The target is a polymerase nucleotidyl transferase domain-containing protein from Cyanobacteriota.

Target sequence: MGTPQPEALRREPPAKTLGAGLEAPEIAAALARLRLDPDVQEIRLFGSRARGEARPGSDLDLLLILKGSLTPERERQLRARTRALLLPLLPVDLDLLISDAATTSHWAGSRWHVLGHIHREGVRLDGA

Starting minibinder: QEIFDEEDLRLLRMARKIMKEYGYDDEEALRFFRRMSKVQTKRKIRRLLKSEKFPLYILFYLR

Computed backbone of the complex, before any changes:
């Protein structure tokens, strides 16, 4: 008898996905709100937290993938509102990379680009 | 802003030295550093420059 319904039976809170030091429910709620941002297609965790190696003081490393094309203005605006949402809640540094879907797809297979690295070891954060 | 203090200049020198080993010239290193500095703290830049993963970020910031 298996329990193959992880979504229906149990949903692990985003705070546990983020690892040590980022277990506060306010952080999970802020990421859920960010995932619902109309410009955001996807949020990926990368770095030590994605590898399960984080310490409480480890950075929060996030890649935001925009719907549509990235422009300098869209990047600046999304970075600003993301920082406004998260920084008051985070006890660690935020490392925030912003890309668009086309660019992320283009580099996904590359061993020489950070987007390819994130494709291989990153963890998609479902907004719950 | 493109106002570099003494720590910025030290970090730029580090970036230039490393990037030269990967075949990038001084203009490319300055462009990389300017773009990275708009979105990253000096602390993060220093950590990245010392990381084995630094080369993965060069093309991301050079566009």
């Amino acid at each position: 008898m298996g329990t193959p319904q992880p979504e229906a039976l149990r949903r692990e809170p985003p705070a546990k996905t983020l690892g040590a030091g980022l277990e506060a429910p306010e952080i999970a709620a802020a990421l859920a709100r960010l995932r619902l941002d109309p410009d955001v297609q996807e949020i990926r965790l990368f770095g030590s937290r994605a590898r399960g190696e984080a310490r409480p003081g480890s950075d929060l490393d996030l890649l935001l993938i925009l719907k549509g094309s990235l422009t300098p203005e869209r990047e600046r605006q999304l970075r600003a509102r993301t920082r406004a949402l998260l920084l008051p809640l985070l006890p660690v540094d935020l490392d925030l990379l912003i890309s668009d879907a086309a660019t992320t797809s283009h580099w996904a297979g590359s061993r020489w680009h950070v987007l390819g690295h994130i494709h291989r070891e990153g963890v998609r954060l479902d907004g719950a | 802003q493109e106002i570099f203090d003494e720590e910025d200049l030290r970090l730029l020198r580090m970036a230039r030295k490393i990037m030269k080993e990967y075949g990038y010239d001084d203009e490319e290193a300055l462009r990389f550093f300017r773009r990275m500095s708009k979105v990253q703290t000096k602390r993060k830049i220093r950590r990245l420059l010392k990381s084995e993963k630094f080369p993965l970020y060069i093309l991301f910031y050079l566009r």

All structures and binding effects here, however plausible, are computed and not measured.

The first mutant puts Y57L, F60L and R63Y into the template (the best design so far, initially the starting one). Binder Tyr57 and Phe60 rest on target Leu97 and Val114, with Phe60 also reaching His113 and Leu115, while binder Arg63 pairs with target Glu75. The triple mutation is predicted to compromise affinity severely. No reliable complex emerges, perhaps because leucines underfill the aromatic rings' hydrophobic patch.

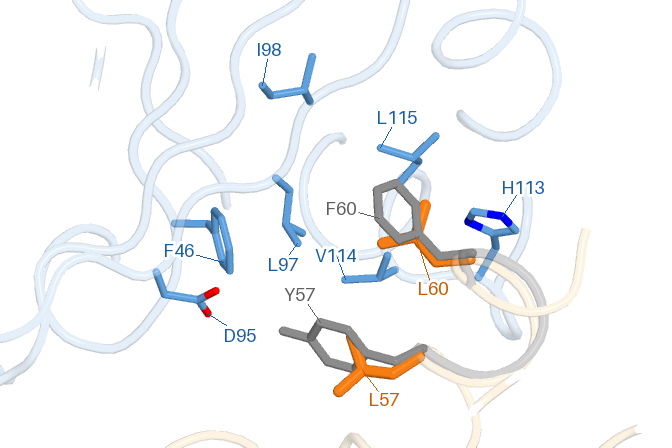
F60L and Y57L overlaid on the template's pose near target Leu97 and Val114, with old side chains gray, new ones orange and target residues blue. The close-ups each come from a single predicted structure, whose polar contacts are dashed; the text goes by what most predictions agree on, which may be fewer bonds.

K53R, L59P and F60H replace residues touching target His117, Trp107/His113 and the Leu97 patch, respectively. Within the binder, these changes sharply decrease predicted affinity. Its placement becomes uncertain; histidine may be too polar for that patch, though no substitution is tested alone.

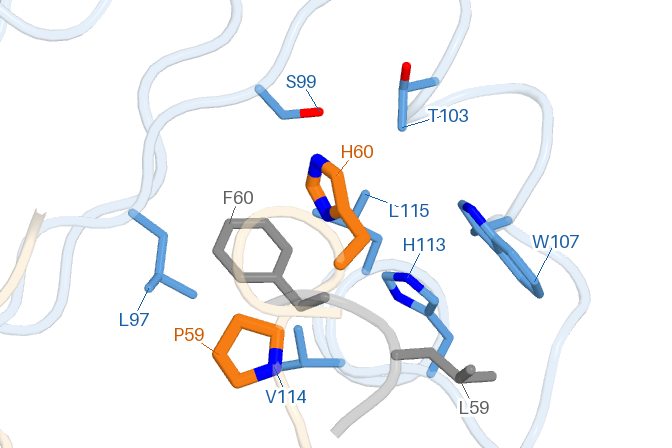
F60H and L59P on the template's pose, near target Leu97, Trp107 and His113.

K44Y, F60T and R63Y alter the Phe60 ring and the binder's salt bridges to target Asp59 and Glu75. After these substitutions, the binder is expected to bind far more loosely. It finds no convincing position, plausibly from losing a large hydrophobic contact and two charge pairs together.

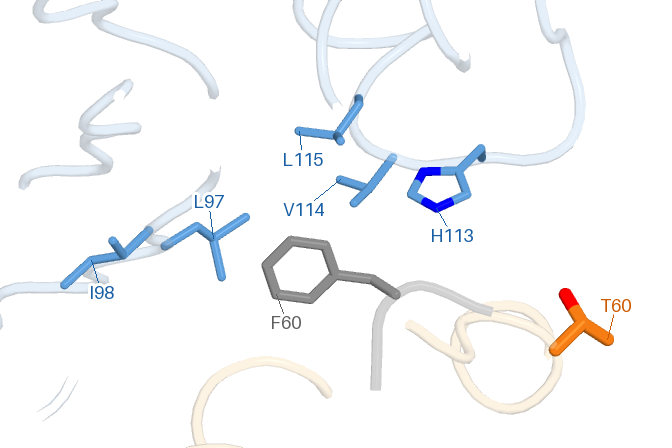
F60T on the template's pose, beside target Leu97 and Leu115.

Q40F, P55R and L59D change residues that respectively hydrogen-bond to target Asp95, graze Trp112 and lie against Trp107 and His113. This mutant's computed affinity is lower than the template's. All three new side chains only skim the target, and new polar contacts from binder Arg35, Tyr57 and Arg63 do not compensate. Aspartate probably suits the aromatic surface poorly, and phenylalanine cannot keep the hydrogen bond.

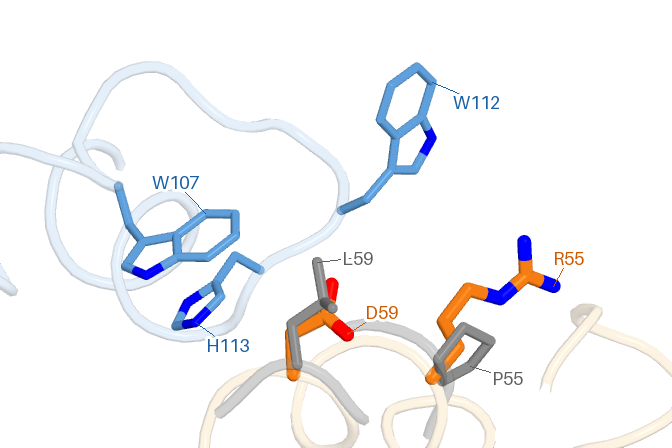
L59D and P55R beside target Trp107, Trp112 and His113.

Q40M, R47K and R63Q replace the partners of target Asp95, Asp59 and Glu75. The mutation is predicted to spare affinity, and the template stays. Binder Lys47 keeps the salt bridge, while Met40 and Gln63 make only glancing contact, suggesting that their predecessors' polar bonds are dispensable.

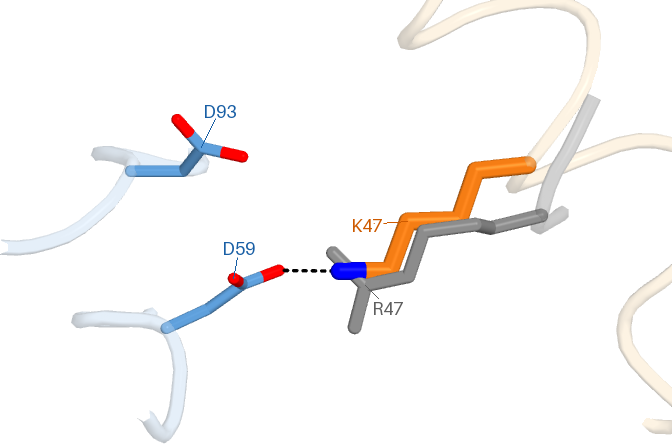
R47K beside target Asp59 and Asp93.

Next come R47Q, L56E and Y61F. Binder Arg47 pairs with target Asp59, and Tyr61 brushes target Leu97. Binder Leu56 nestles among target Trp112, His113, Val114 and His117, sharing a backbone hydrogen bond with Val114. The changes greatly decrease modelled affinity. Glu56 keeps that bond and Phe61 settles against target Leu97, but the Trp112 contact and salt bridge go. Placing a charge in leucine's niche is probably costly.

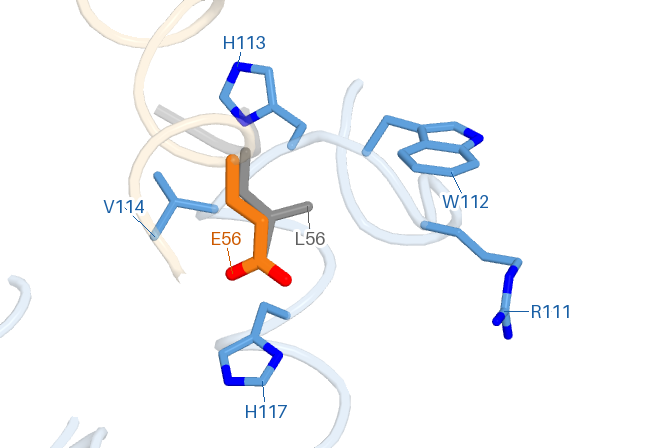
L56E among target Trp112, His113, Val114 and His117.

A29V, K53L and L59P alter a residue without lasting target contact, a lysine on target His117 near Arg51, and a leucine on target Trp107 and His113. Afterwards, the binder is predicted to bind tighter, and this mutant becomes the template. Leu53 keeps target His117, Pro59 keeps target His113, and binder Arg63 gains contacts with target Leu70 and the Ile98 backbone. Relieving repulsion from Arg51 may explain the gain. Since Pro59 is tolerated here, F60H looks the likelier cause of the earlier loss.

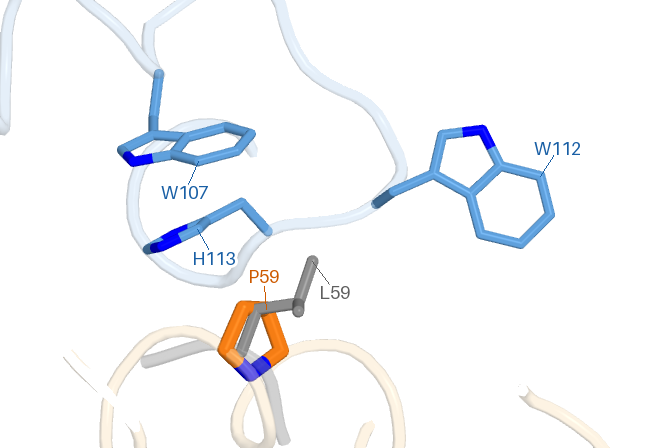
L59P beside target Trp107, Trp112 and His113.

P55A, L56K and F60D replace a proline lacking steady contact and both residues gripping target His113 and Val114. Computed affinity falls far below the template's. No dependable binding mode remains, presumably because charges suit this hydrophobic surface poorly.

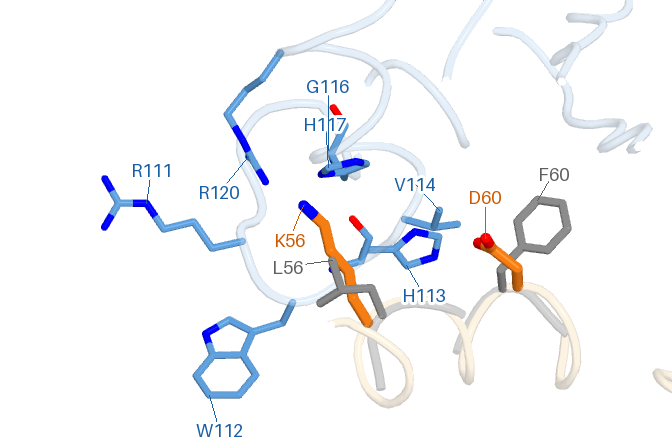
L56K and F60D on the template's pose, near target His113 and Val114.

F32A, K44N and R47K follow. In the template, Phe32 has no stable target partner, Lys44 touches target Asp93 and hydrogen-bonds to the Leu94 backbone, and Arg47 pairs with target Asp59. The mutation boosts predicted affinity, and all three substitutions enter the template. Asn44 keeps the hydrogen bond and Lys47 bridges both aspartates, although binder Arg63 leaves target Leu70. The extra bridge may help, but R47K brought no gain in its earlier combination.

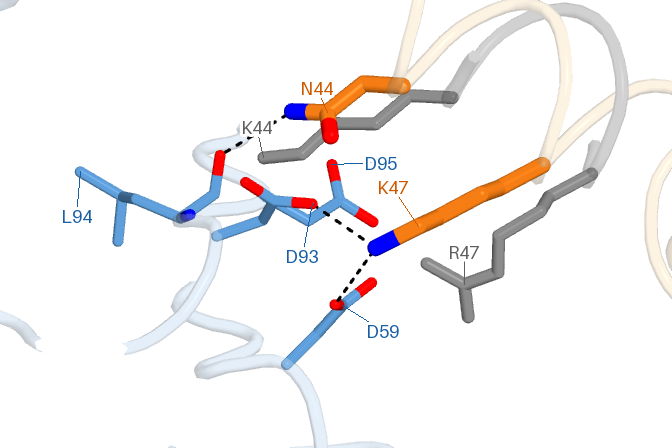
K44N and R47K beside target Asp59, Asp93 and Leu94.

R35G, Q40F and L56N affect a salt bridge to target Glu75, the hydrogen bond to Asp95 and the niche beside Trp112. These changes markedly decrease the binder's predicted affinity. Docking becomes unreliable; asparagine is probably too polar for the niche, and glycine may loosen its helix.

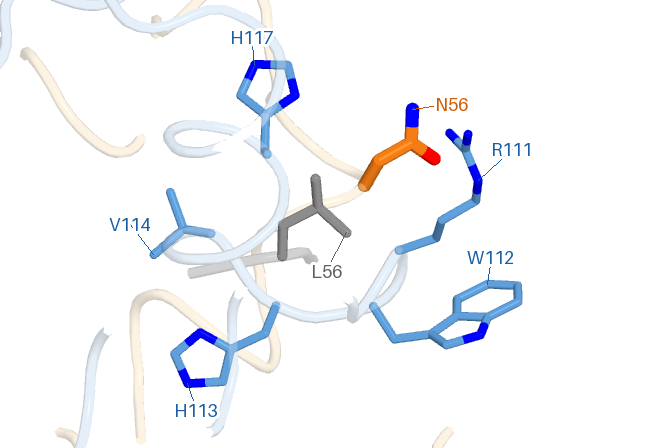
L56N on the template's pose, near target Trp112 and His117.

Y57H, P59V and F60W change residues covering target Leu97 and His113 through Leu115. After them, the binder is expected to bind much more loosely. Its contacts cannot be trusted, but tryptophan may be too bulky and histidine too polar here.

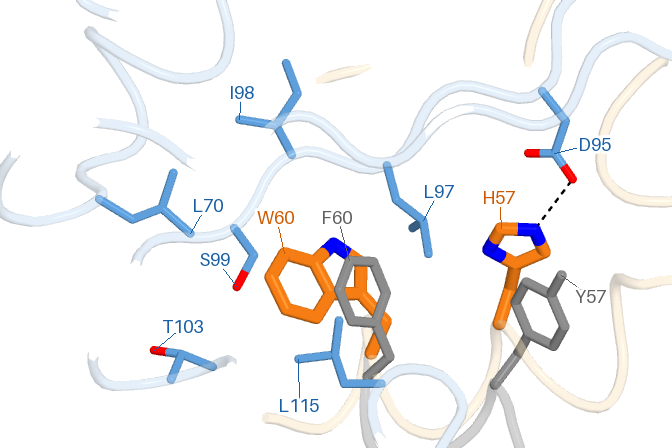
F60W and Y57H near target Asp95, Leu97 and Leu115.

N44Y, L53V and R63L replace the partners of the target's Leu94 backbone, His117, and Glu75 plus the Ile98 backbone. Modelled affinity is far lower than the template's. No credible complex forms although binder Leu56 and Phe60 remain; tyrosine may crowd the target's strand.

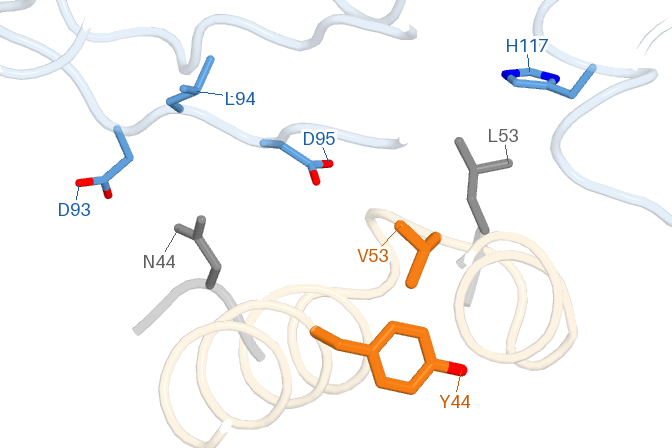
N44Y and L53V on the template's pose, near target Leu94 and His117.

K47L, F60W and Y61P alter the bridges to target Asp59 and Asp93, the ring on the hydrophobic patch, and a faint contact with target Leu97. The mutation badly compromises predicted affinity. The binder's position is unresolved, and lost charge, excess bulk and a helix-distorting proline could each contribute.

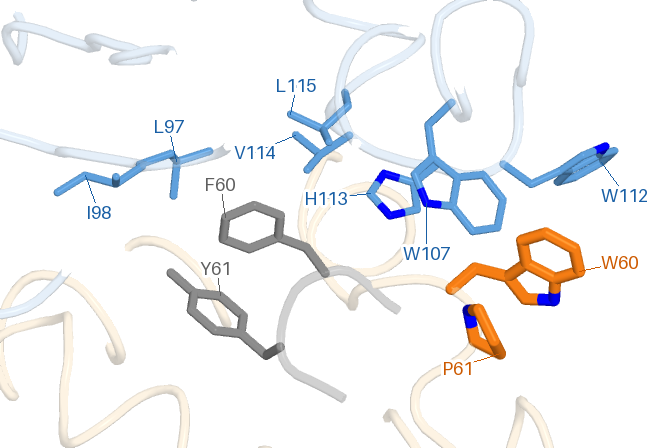
F60W and Y61P on the template's pose, near target Leu97 and His113.

L56F, Y57W and Y61H change residues that fill the target's Trp112 niche, cover Leu97 and Val114, and graze Leu97. These changes steeply decrease computed affinity. No clear arrangement results, suggesting that the patch has little room for larger rings.

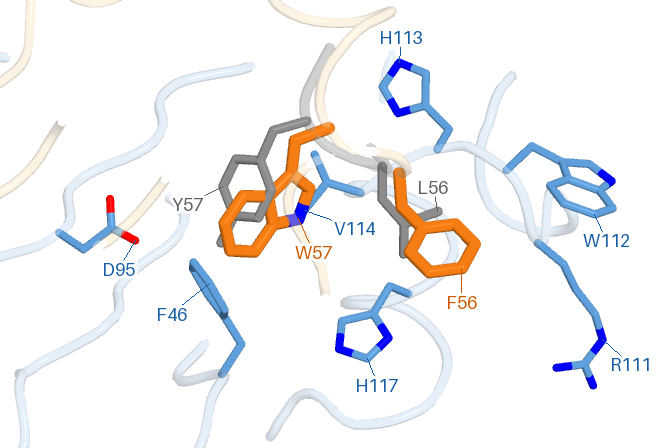
L56F and Y57W on the template's pose, near target Phe46, Trp112 and Val114.

Q40R, K47M and L56D replace the partners of target Asp95, the Asp59/Asp93 pair and the Trp112 niche. The binder is then predicted to bind far more loosely. It lacks a settled position, plausibly because charge is removed where it pairs and added where it would be buried.

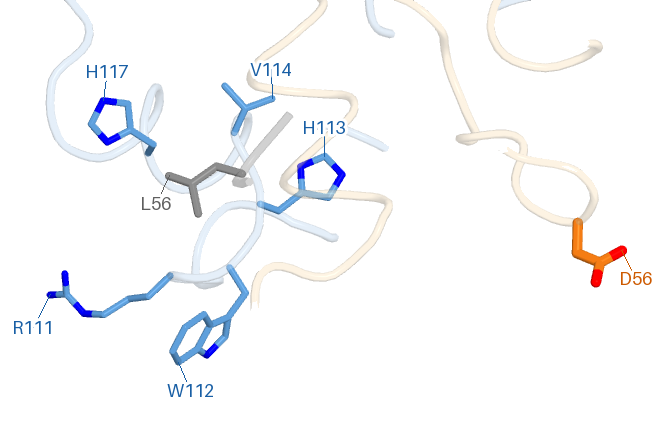
L56D on the template's pose, near target Trp112 and Val114.

Q40K, N44K and R63N change residues bonded to target Asp95, Leu94, and Glu75 plus Ile98. Predicted affinity is about the same as the template's, which is kept. Lys40 gains a salt bridge to target Asp95, and Lys44 holds target Leu94 and touches Asp93 but nears the like-charged Arg83. Asn63 disengages, and binder Lys47 loses target Asp93. Gains and losses seem to cancel.

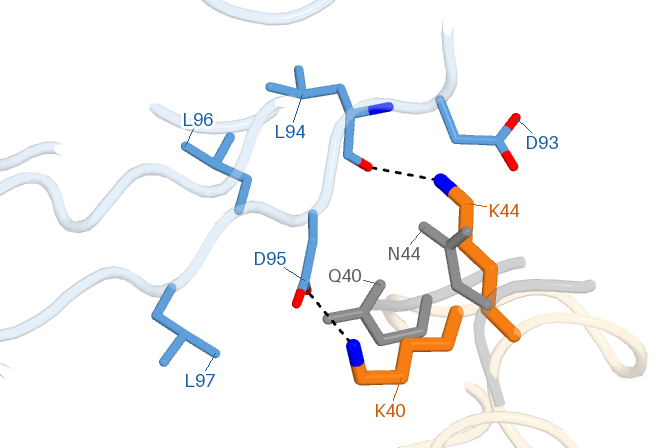
N44K and Q40K beside target Asp93, Leu94 and Asp95.

V39I, L56Y and F60L alter the contact with target Arg79 and two residues gripping target Val114. The mutation is predicted to compromise affinity heavily. No trustworthy complex appears, suggesting again that shape matters alongside hydrophobicity.

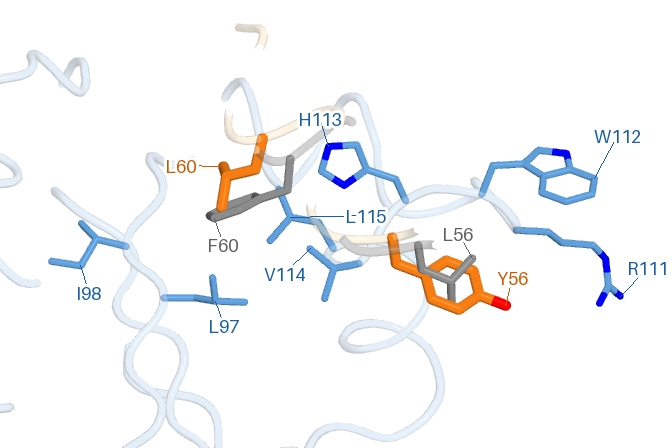
L56Y and F60L near target Leu97, Trp112 and Val114.

The best design overall carries A29V, F32A, K44N, R47K, K53L and L59P, and has a confidently modelled interface.

Final sequence: QEIFDEEDLRLLRMARKIMKEYGYDDEEVLRAFRRMSKVQTKRNIRKLLKSELFPLYIPFYLR

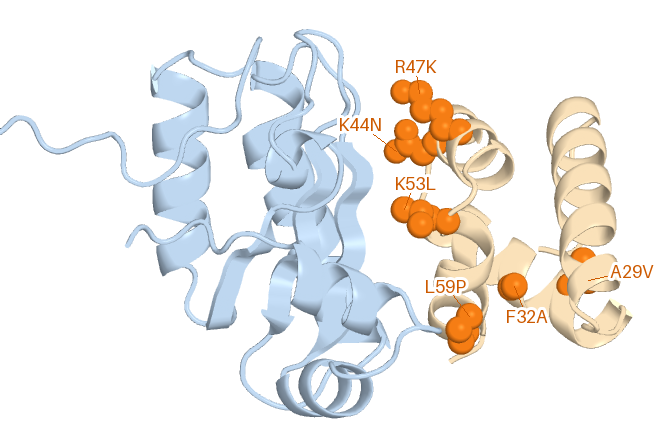
The final complex, with the target pale blue, the binder pale orange and side chains differing from the start as orange spheres.

The predictions favor a binder helix that lays Leu56, Tyr57 and Phe60 over target Leu97 and the Trp112 to His117 stretch. Every mutant changing any of these three fares far worse, whether the replacement is larger, smaller, polar or charged, although none is tested alone. Beside them, the favored binder has an uncharged Leu53 on target His117 and tolerates Pro59.

On the polar side, the predictions favor positive binder residues, Arg43 and Lys47, facing target Asp93 and Asp59, and asparagine or lysine at position 44 bonding to the target's Leu94 backbone. Binder Arg35 and Val39 add contacts with target Glu75 and Arg79, while positions 40 and 63 accept some variation. The predictions argue against reshaping the hydrophobic trio and, less firmly, against tyrosine at 44, a neutral residue at 47 or aspartate at 59.